# Fitting a nanobody to the strands of a WD40 repeat protein

A surface made of β-strands poses a mixed chemical problem: a binder must cover nonpolar side chains while satisfying the backbone groups that it shields from water. At this site on a WD40 repeat domain-containing protein from Actinomadura madurae, strands rich in alanine, threonine and branched hydrophobic residues lay beside loops bearing aspartate and arginine.

Target sequence: MGPAPPPPGRRLRGHAAEIRAIAFSPSGRRLATAGLDRTVVVWDAARRSKWAVLTGHSDVVLGLDFSRDDRTLLSSGGDQTITAWDLDLRRAAATVSALR

Starting nanobody (VHH): QVQLQESGGGLVQAGGSLRLSCAASGSIRRFNAVGWYRQAPGKEREQVAGIFIHDFPIYADSVKGRFTISRDNDTVYLQMNSLKPEDTAVYYCAAQERRYGGGPKPYKYWGQGTQVTVSS

Modelled complex:
């Protein structure tokens, strides 16, 4: 069972291509989406608006994981990397090869 | 220049525990990624754990649930529980230069390694 789609009647205009990953922050304040356009979009859940657009992966983004304190998002991609995004700064803080 | 120094290795029976430490000559928090690698004789070096900004950890599948990475201002730790003979290796601490943007980079700073030997 995959993640739930966006609510009916709402448009997710942050992505140019198919979404392959979705995650909610533990607090419920943020939603992250990512996929074939190689971007990660973080949404403000209450405002239903883009909060950040995170670019840097060179291939499809396939996995997303928020830290428990909502301050870090990990993304994993077909480029065989894991990127840690600093959500306080809204930018990539580190990129490493994916662990097996 | 940054120097990394591992400690805490040794000989332990299977099922036992060890805690490895990696100290930096400056603050360990200057690095956005710090990792633990291991290399057993005749095997390729593999990353077993990493810790990112805001203390977000990652683990290789082979060690999930048994190893825990953590850090304070001066030191990154690897708590290794339920050790198996297959965990026998030299363990290396490595740190990635603080950088924003760009693709993956080799870790720039490496420690000299500490031997972990797990007897059956």
């Amino acid at each position: 069972m995959g993640p739930a789609p966006p609510p009916p009647g709402r448009r997710l205009r942050g992505h140019a291509a198919e979404i392959r990953a979705i995650a909610f922050s533990p607090s419920g304040r943020r939603l992250a989406t990512a996929g074939l356009d190689r971007t990660v979009v973080v949404w403000d859940a209450a405002r239903r608006s883009k909060w950040a657009v995170l670019t840097g992966h060179s291939d499809v983004v396939l996995g997303l994981d928020f830290s428990r304190d909502d301050r870090t998002l990990l993304s994993s991609g077909g480029d065989q990397t894991i990127t840690a995004w600093d959500l306080d700064l809204r930018r990539a803080a580190a990129t490493v090869s994916a662990l097996r | 220049q940054v120097q990394l120094q591992e400690s805490g290795g040794g000989l332990v029976q299977a099922g036992g525990s060890l805690r490895l430490s990696c100290a930096a000559s400056g603050s360990i928090r200057r690095f956005n990624a710090v990792g633990w690698y291991r290399q057993a004789p005749g095997k390729e070096r593999e990353q077993v754990a990493g810790i990112f900004i805001h203390d977000f950890p990652i683990y290789a599948d082979s060690v999930k649930g048994r190893f825990t990475i953590s850090r304070d201002n001066d030191t990154v730790y690897l708590q290794m529980n339920s050790l198996k003979p297959e965990d026998t290796a030299v363990y290396y601490c490595a740190a990635q230069e603080r950088r924003y943007g760009g693709g993956p980079k080799p870790y720039k700073y490496w420690g000299q390694g500490t031997q972990v030997t797990v007897s059956s």

All structures and changes in binding described here were computed rather than measured. Numbering runs sequentially along each chain and follows no antibody convention. Each edit was made to the baseline, meaning the best binder design so far.

## 1. Phenylalanine 52 to tyrosine

The binder's Phe52, in CDR2, rested on target residues Leu74, Ile82, Ala84, Ala94 and Val96. Owing to its replacement by tyrosine, the complex was predicted to weaken greatly. No reliable pose emerged, but the added hydroxyl would plausibly lack a partner in so nonpolar a patch.

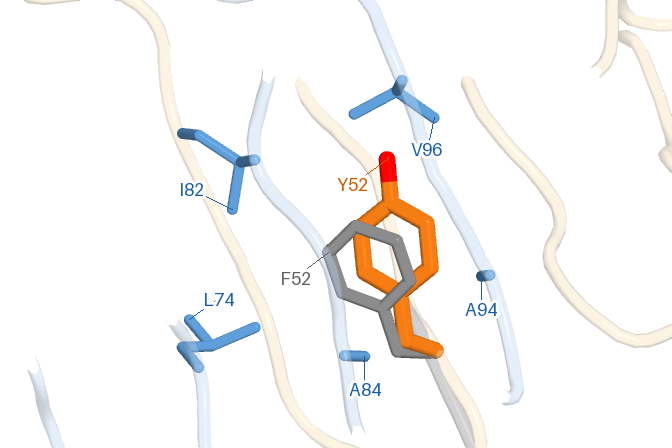
Phenylalanine 52 (old side chain, gray) to tyrosine (new, orange), with target Leu74, Ile82, Ala84, Ala94 and Val96 in blue. Here and below, any dashes link polar atoms that lie close in one sampled model; some don't hold up in repeat predictions, and the text doesn't count them.

## 2. Isoleucine 58 to leucine

Ile58 of CDR2 lay against Leu99 in a target loop. With leucine there, the design likely ranked far below the baseline as a binder. Its placement was uncertain. Since the two residues are isomers, side-chain shape probably mattered more than hydrophobicity alone.

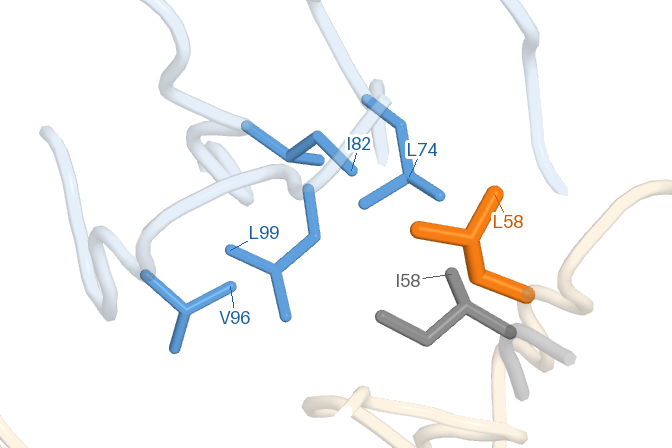
Isoleucine 58 to leucine, with target Leu74, Ile82, Val96 and Leu99.

## 3. Histidine 54 to lysine

His54 of CDR2 leaned on target Arg71 and hydrogen-bonded to its backbone and side chain, as well as to Thr72. With lysine introduced, predicted affinity for the target fell sharply. The new contacts could not be established, although a positive charge beside Arg71 may have been unfavorable.

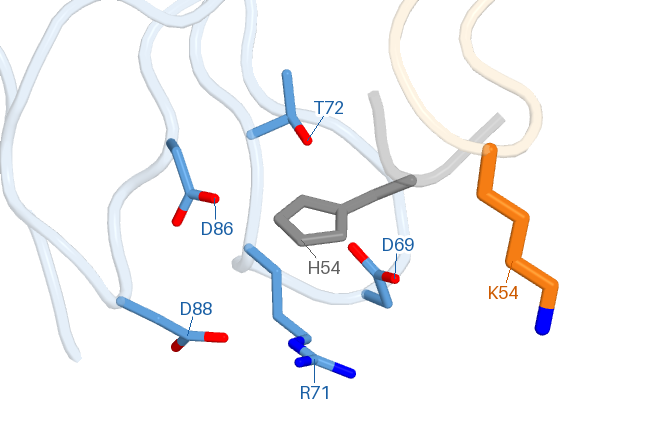
Histidine 54 to lysine, with target Asp69, Arg71, Thr72, Asp86 and Asp88.

## 4. Arginine 99 to leucine

The binder's Arg99, in CDR3, only grazed target Ala92 and Ala93. Owing to the edit to leucine, the modelled complex weakened greatly. No dependable pose remained, and the arginine's slight contacts did not explain so large a loss.

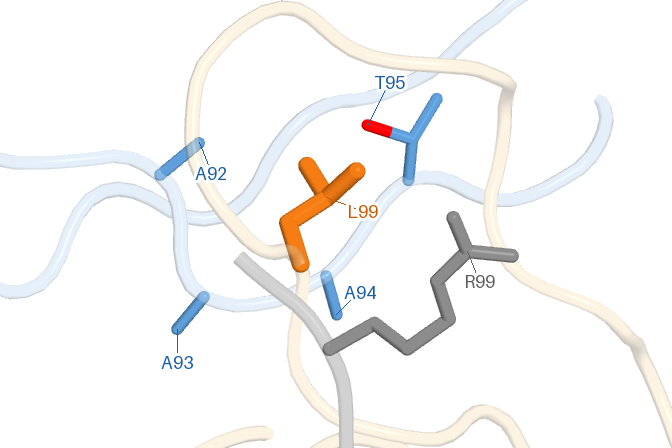
Arginine 99 to leucine, with target Ala92, Ala93, Ala94 and Thr95.

## 5. Asparagine 32 to phenylalanine

Asn32 of CDR1 sat against target Ala93 and hydrogen-bonded to its backbone. With phenylalanine, the design was expected to bind far less well than the baseline. It could not be placed securely. A phenyl ring cannot supply that hydrogen bond and may also have crowded the strand.

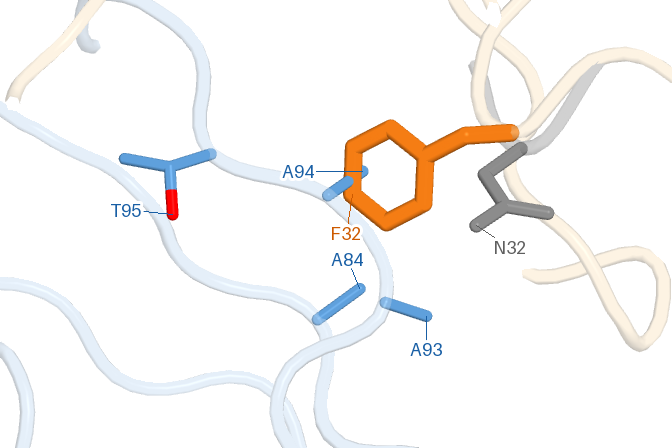
Asparagine 32 to phenylalanine, laid onto the earlier pose, with target Ala84, Ala93, Ala94 and Thr95.

## 6. Isoleucine 58 to valine

This edit shortened the CDR2 side chain that met target Leu99. With valine introduced, computed affinity fell. The pose was again uncertain, but the penalty was milder than for leucine, perhaps because valine retained isoleucine's β-branch while giving up some reach.

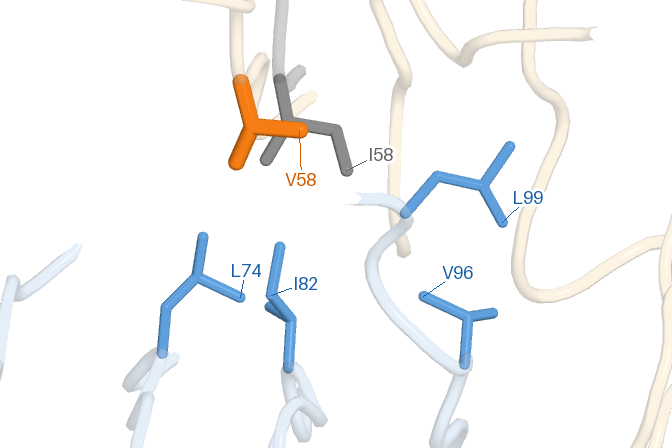
Isoleucine 58 to valine, with target Leu74, Ile82, Val96 and Leu99.

## 7. Histidine 54 to asparagine

A small amide replaced the CDR2 imidazole that bonded to target Arg71 and Thr72. Owing to this edit, the complex was predicted to weaken severely, and its geometry was unresolved. Asparagine is neutral, so added charge could not be the whole explanation at this position.

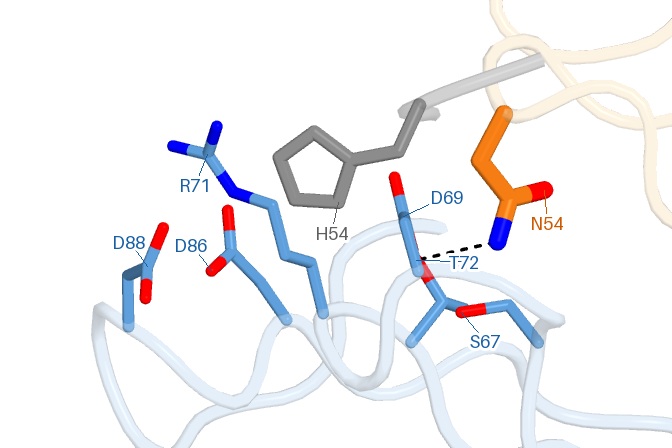
Histidine 54 to asparagine, with target Ser67, Asp69, Arg71, Thr72, Asp86 and Asp88.

## 8. Isoleucine 58 to glycine

Here the CDR2 side chain touching target Leu99 was removed altogether. With glycine, the design likely ranked well below the baseline in binding. No trustworthy pose was found. Lost hydrophobic contact and a more flexible backbone could both have contributed.

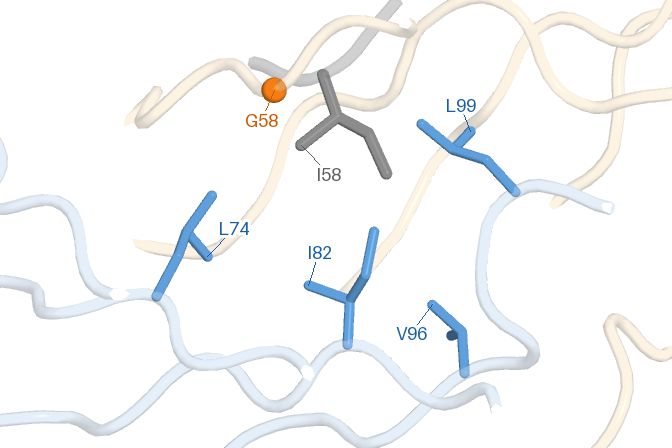
Isoleucine 58 to glycine, with target Leu74, Ile82, Val96 and Leu99.

## 9. Tyrosine 107 to leucine

Tyr107 of CDR3 lay against Val96 on a target strand. With leucine introduced, predicted affinity dropped steeply. The resulting contacts were unclear, but leucine may have lacked the reach or flat face needed to cover the valine.

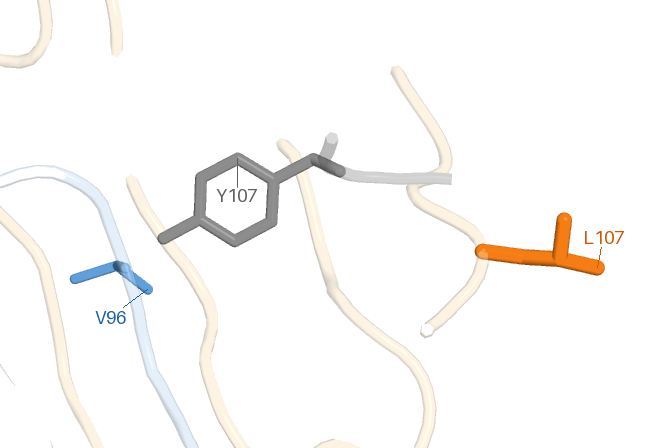
Tyrosine 107 to leucine, laid onto the earlier pose, with target Val96.

## 10. Phenylalanine 56 to leucine

Phe56 of CDR2 spread across target Asp65, Phe66, Ser67, Thr72 and Leu74. Owing to the edit to leucine, the modelled complex weakened greatly. Without a reliable pose, the contacts could not show whether the cause was losing the ring or accommodating leucine's particular shape.

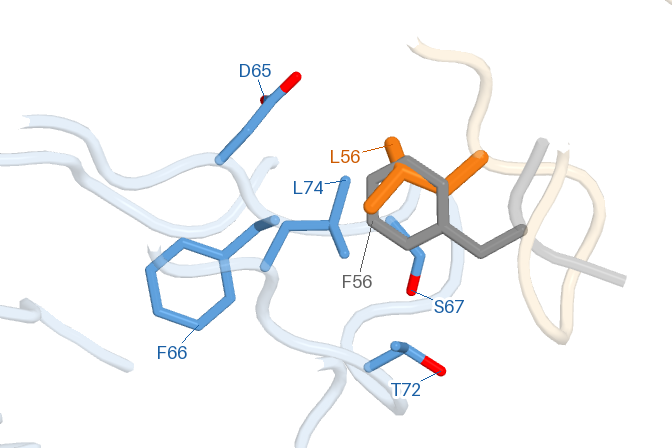
Phenylalanine 56 to leucine, with target Asp65, Phe66, Ser67, Thr72 and Leu74.

## 11. Histidine 54 to glutamine

A longer amide now replaced the CDR2 histidine that engaged target Arg71 and Thr72. With glutamine, the design ranked far below the baseline in predicted binding and had no settled pose. Together with lysine and asparagine, this suggested that the hydrogen bonds depended on the geometry of the imidazole ring.

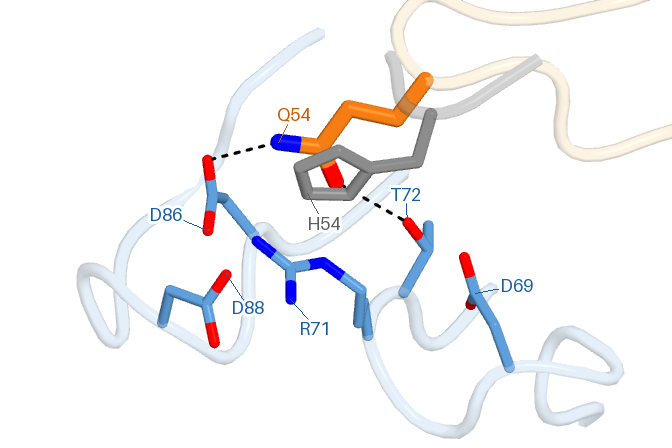
Histidine 54 to glutamine, with target Asp69, Arg71, Thr72, Asp86 and Asp88.

## 12. Alanine 33 to arginine

Ala33 of CDR1 made only glancing contact with target Ala94 and Val96. With arginine introduced, expected affinity fell by a wide margin. The binder's position became doubtful, possibly because a long, charged side chain was hard to house beside these nonpolar residues.

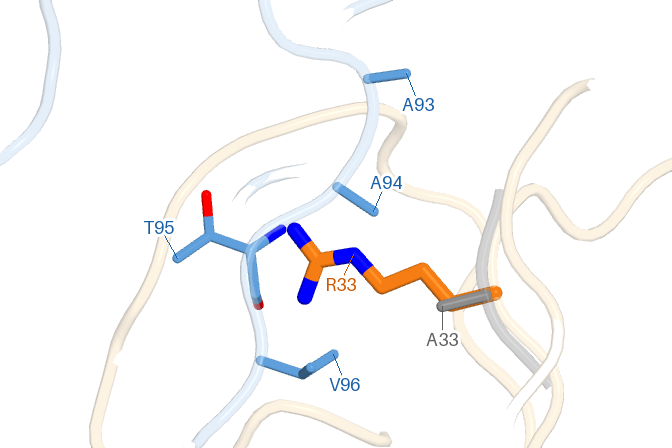
Alanine 33 to arginine, laid onto the earlier pose, with target Ala93, Ala94, Thr95 and Val96.

## 13. Isoleucine 53 to histidine

Ile53 of CDR2 touched target Thr72, Asp86 and Ala93, and its backbone hydrogen-bonded to Thr72. Owing to the edit to histidine, the complex was computed to be much weaker. No clear arrangement emerged, though a flat, polar ring may have fitted poorly where a branched hydrocarbon had sat.

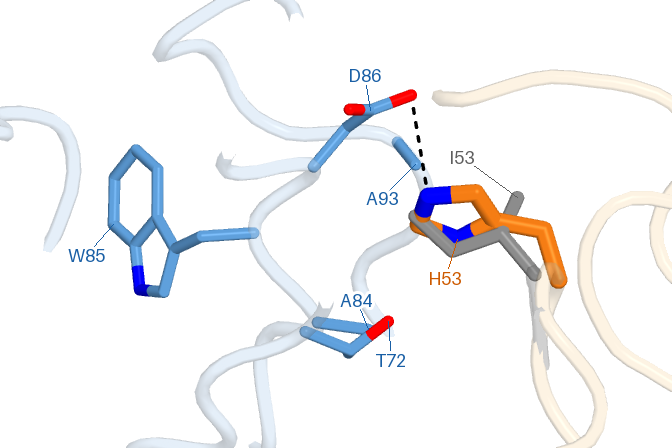
Isoleucine 53 to histidine, with target Thr72, Ala84, Trp85, Asp86 and Ala93.

## 14. Phenylalanine 56 to valine

Valine replaced the CDR2 ring that spanned target Asp65, Phe66, Ser67, Thr72 and Leu74. With this edit, the design likely ranked above the baseline as a binder, and it became the new baseline.

Val56 kept the contacts with Thr72 and Leu74 and gave up the rest, which were apparently dispensable. Smaller size alone could not account for the gain, since leucine had fared so poorly. More plausibly, valine's compact, β-branched shape suited this surface or the local conformation of CDR2.

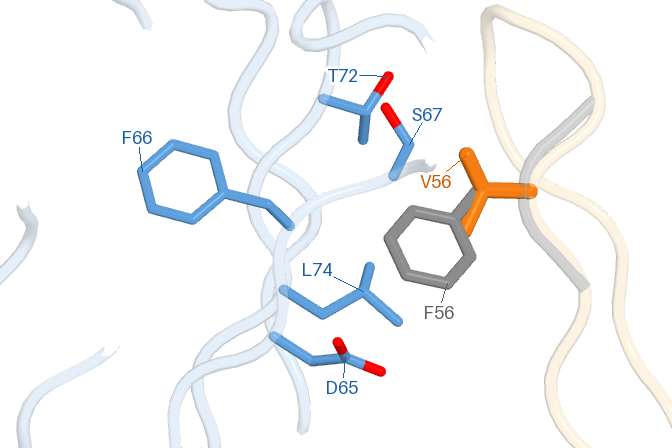
Phenylalanine 56 to valine, with target Asp65, Phe66, Ser67, Thr72 and Leu74.

## 15. Glycine 102 to proline

In the baseline carrying Val56, Gly102 of CDR3 just brushed target Thr95. With proline introduced, the predicted affinity of the binder rose, and this edit was also carried forward.

Pro102 rested against Gly56 in a target loop, while a hydrogen bond between binder Tyr100 and target Asp86 was lost. The new contact, perhaps aided by a stiffer CDR3 with less freedom to lose on binding, seemed to outweigh that cost.

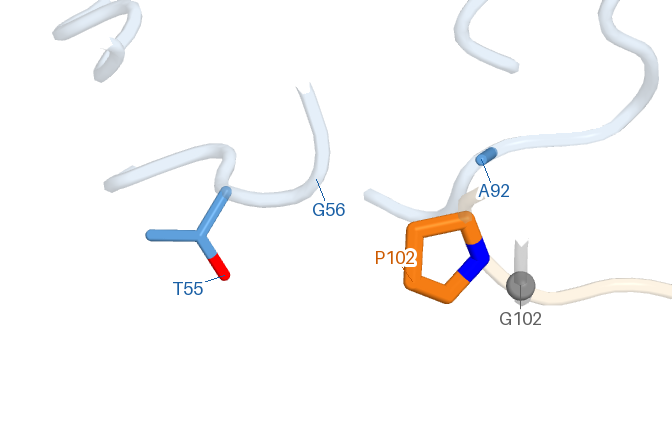
Glycine 102 to proline, with target Thr55, Gly56 and Ala92.

## 16. Phenylalanine 52 to proline

With Val56 and Pro102 in the binder, Phe52 of CDR2 still covered target Leu74, Ile82, Ala84, Ala94 and Val96. Owing to its replacement by proline, the complex was predicted to weaken greatly, and the baseline stood. The pose was indeterminate. Proline probably left the patch uncovered and may have distorted the binder's backbone.

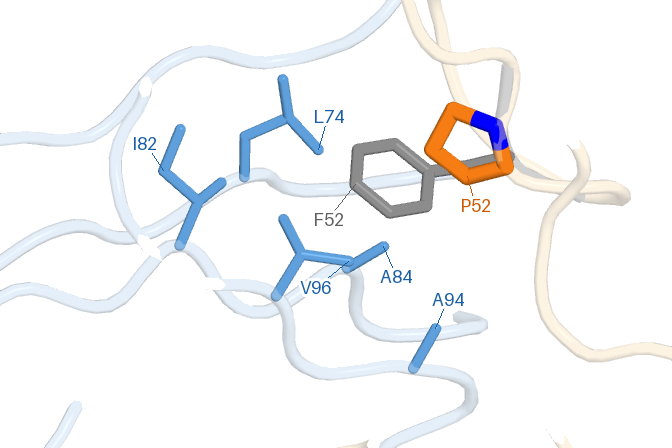
Phenylalanine 52 to proline, laid onto the earlier pose, with target Leu74, Ile82, Ala84, Ala94 and Val96.

## 17. Tyrosine 100 to aspartate

The binder's Tyr100, in CDR3, lay across target Leu89, Arg91 and Ala93. With aspartate, the design likely ranked far below the baseline as a binder, and the edit was not kept.

Asp100 made no persistent contact, and the interface shifted. Binder Ile53 parted from target Thr72 and binder Pro102 from target Gly56, while the backbone hydrogen bond between binder Gly101 and target Ala92 disappeared. Binder Arg99 gained contacts with target Ala92 and Ala94 and a hydrogen bond to Thr95, evidently without compensating. The aromatic ring had probably helped to seat the whole loop.

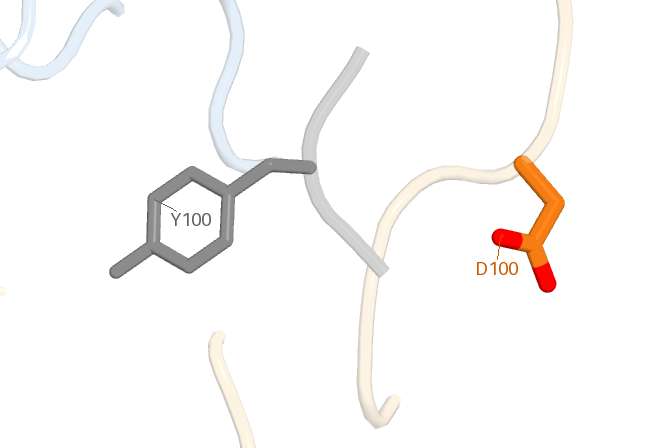
Tyrosine 100 to aspartate, with the earlier binder laid onto the new pose.

## The best design and what the target favored

The best design combined phenylalanine 56 to valine with glycine 102 to proline. It was predicted to bind far better than the starting nanobody, although its modelled interface carried only moderate confidence.

Final sequence: QVQLQESGGGLVQAGGSLRLSCAASGSIRRFNAVGWYRQAPGKEREQVAGIFIHDVPIYADSVKGRFTISRDNDTVYLQMNSLKPEDTAVYYCAAQERRYGPGPKPYKYWGQGTQVTVSS

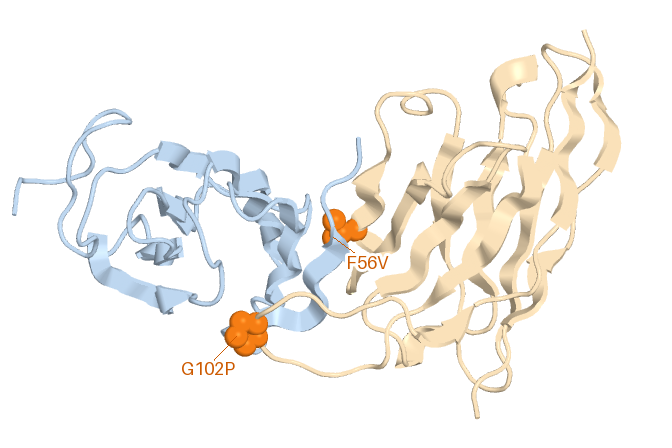
The final complex, with the target pale blue, the binder pale orange and the side chains that differ from the start as orange spheres.

The predictions favored a hydrophobic CDR2 of closely specified shape. Phe52 covered the target's nonpolar strand patch, Ile53 met target Thr72, Asp86 and Ala93, compact Val56 sat on target Thr72 and Leu74, and Ile58 reached target Leu99. In CDR3, they favored aromatic side chains at positions 100 and 107 and proline at 102. They also preferred binder Ala33 and Arg99 to the single alternative tried for each, despite their slight contacts.

Among polar groups, the predictions favored binder His54 against target Arg71 and Thr72, and binder Asn32 against the backbone of target Ala93. Further hydrogen bonds in the final model, not tested directly, joined binder Gly101 to target Ala92, binder Gln96 and Gly103 to target Thr95, and binder Asp61 to target Arg100.

The predictions disfavored bulky replacements at binder positions 32 and 33, tyrosine or proline at 52, histidine at 53, lysine or an amide at 54, a shortened side chain at 58 and aspartate at 100. Leucine fared poorly at 56, 58, 99 and 107, which suggested that this surface rewarded the fit of each side chain more than hydrophobicity itself.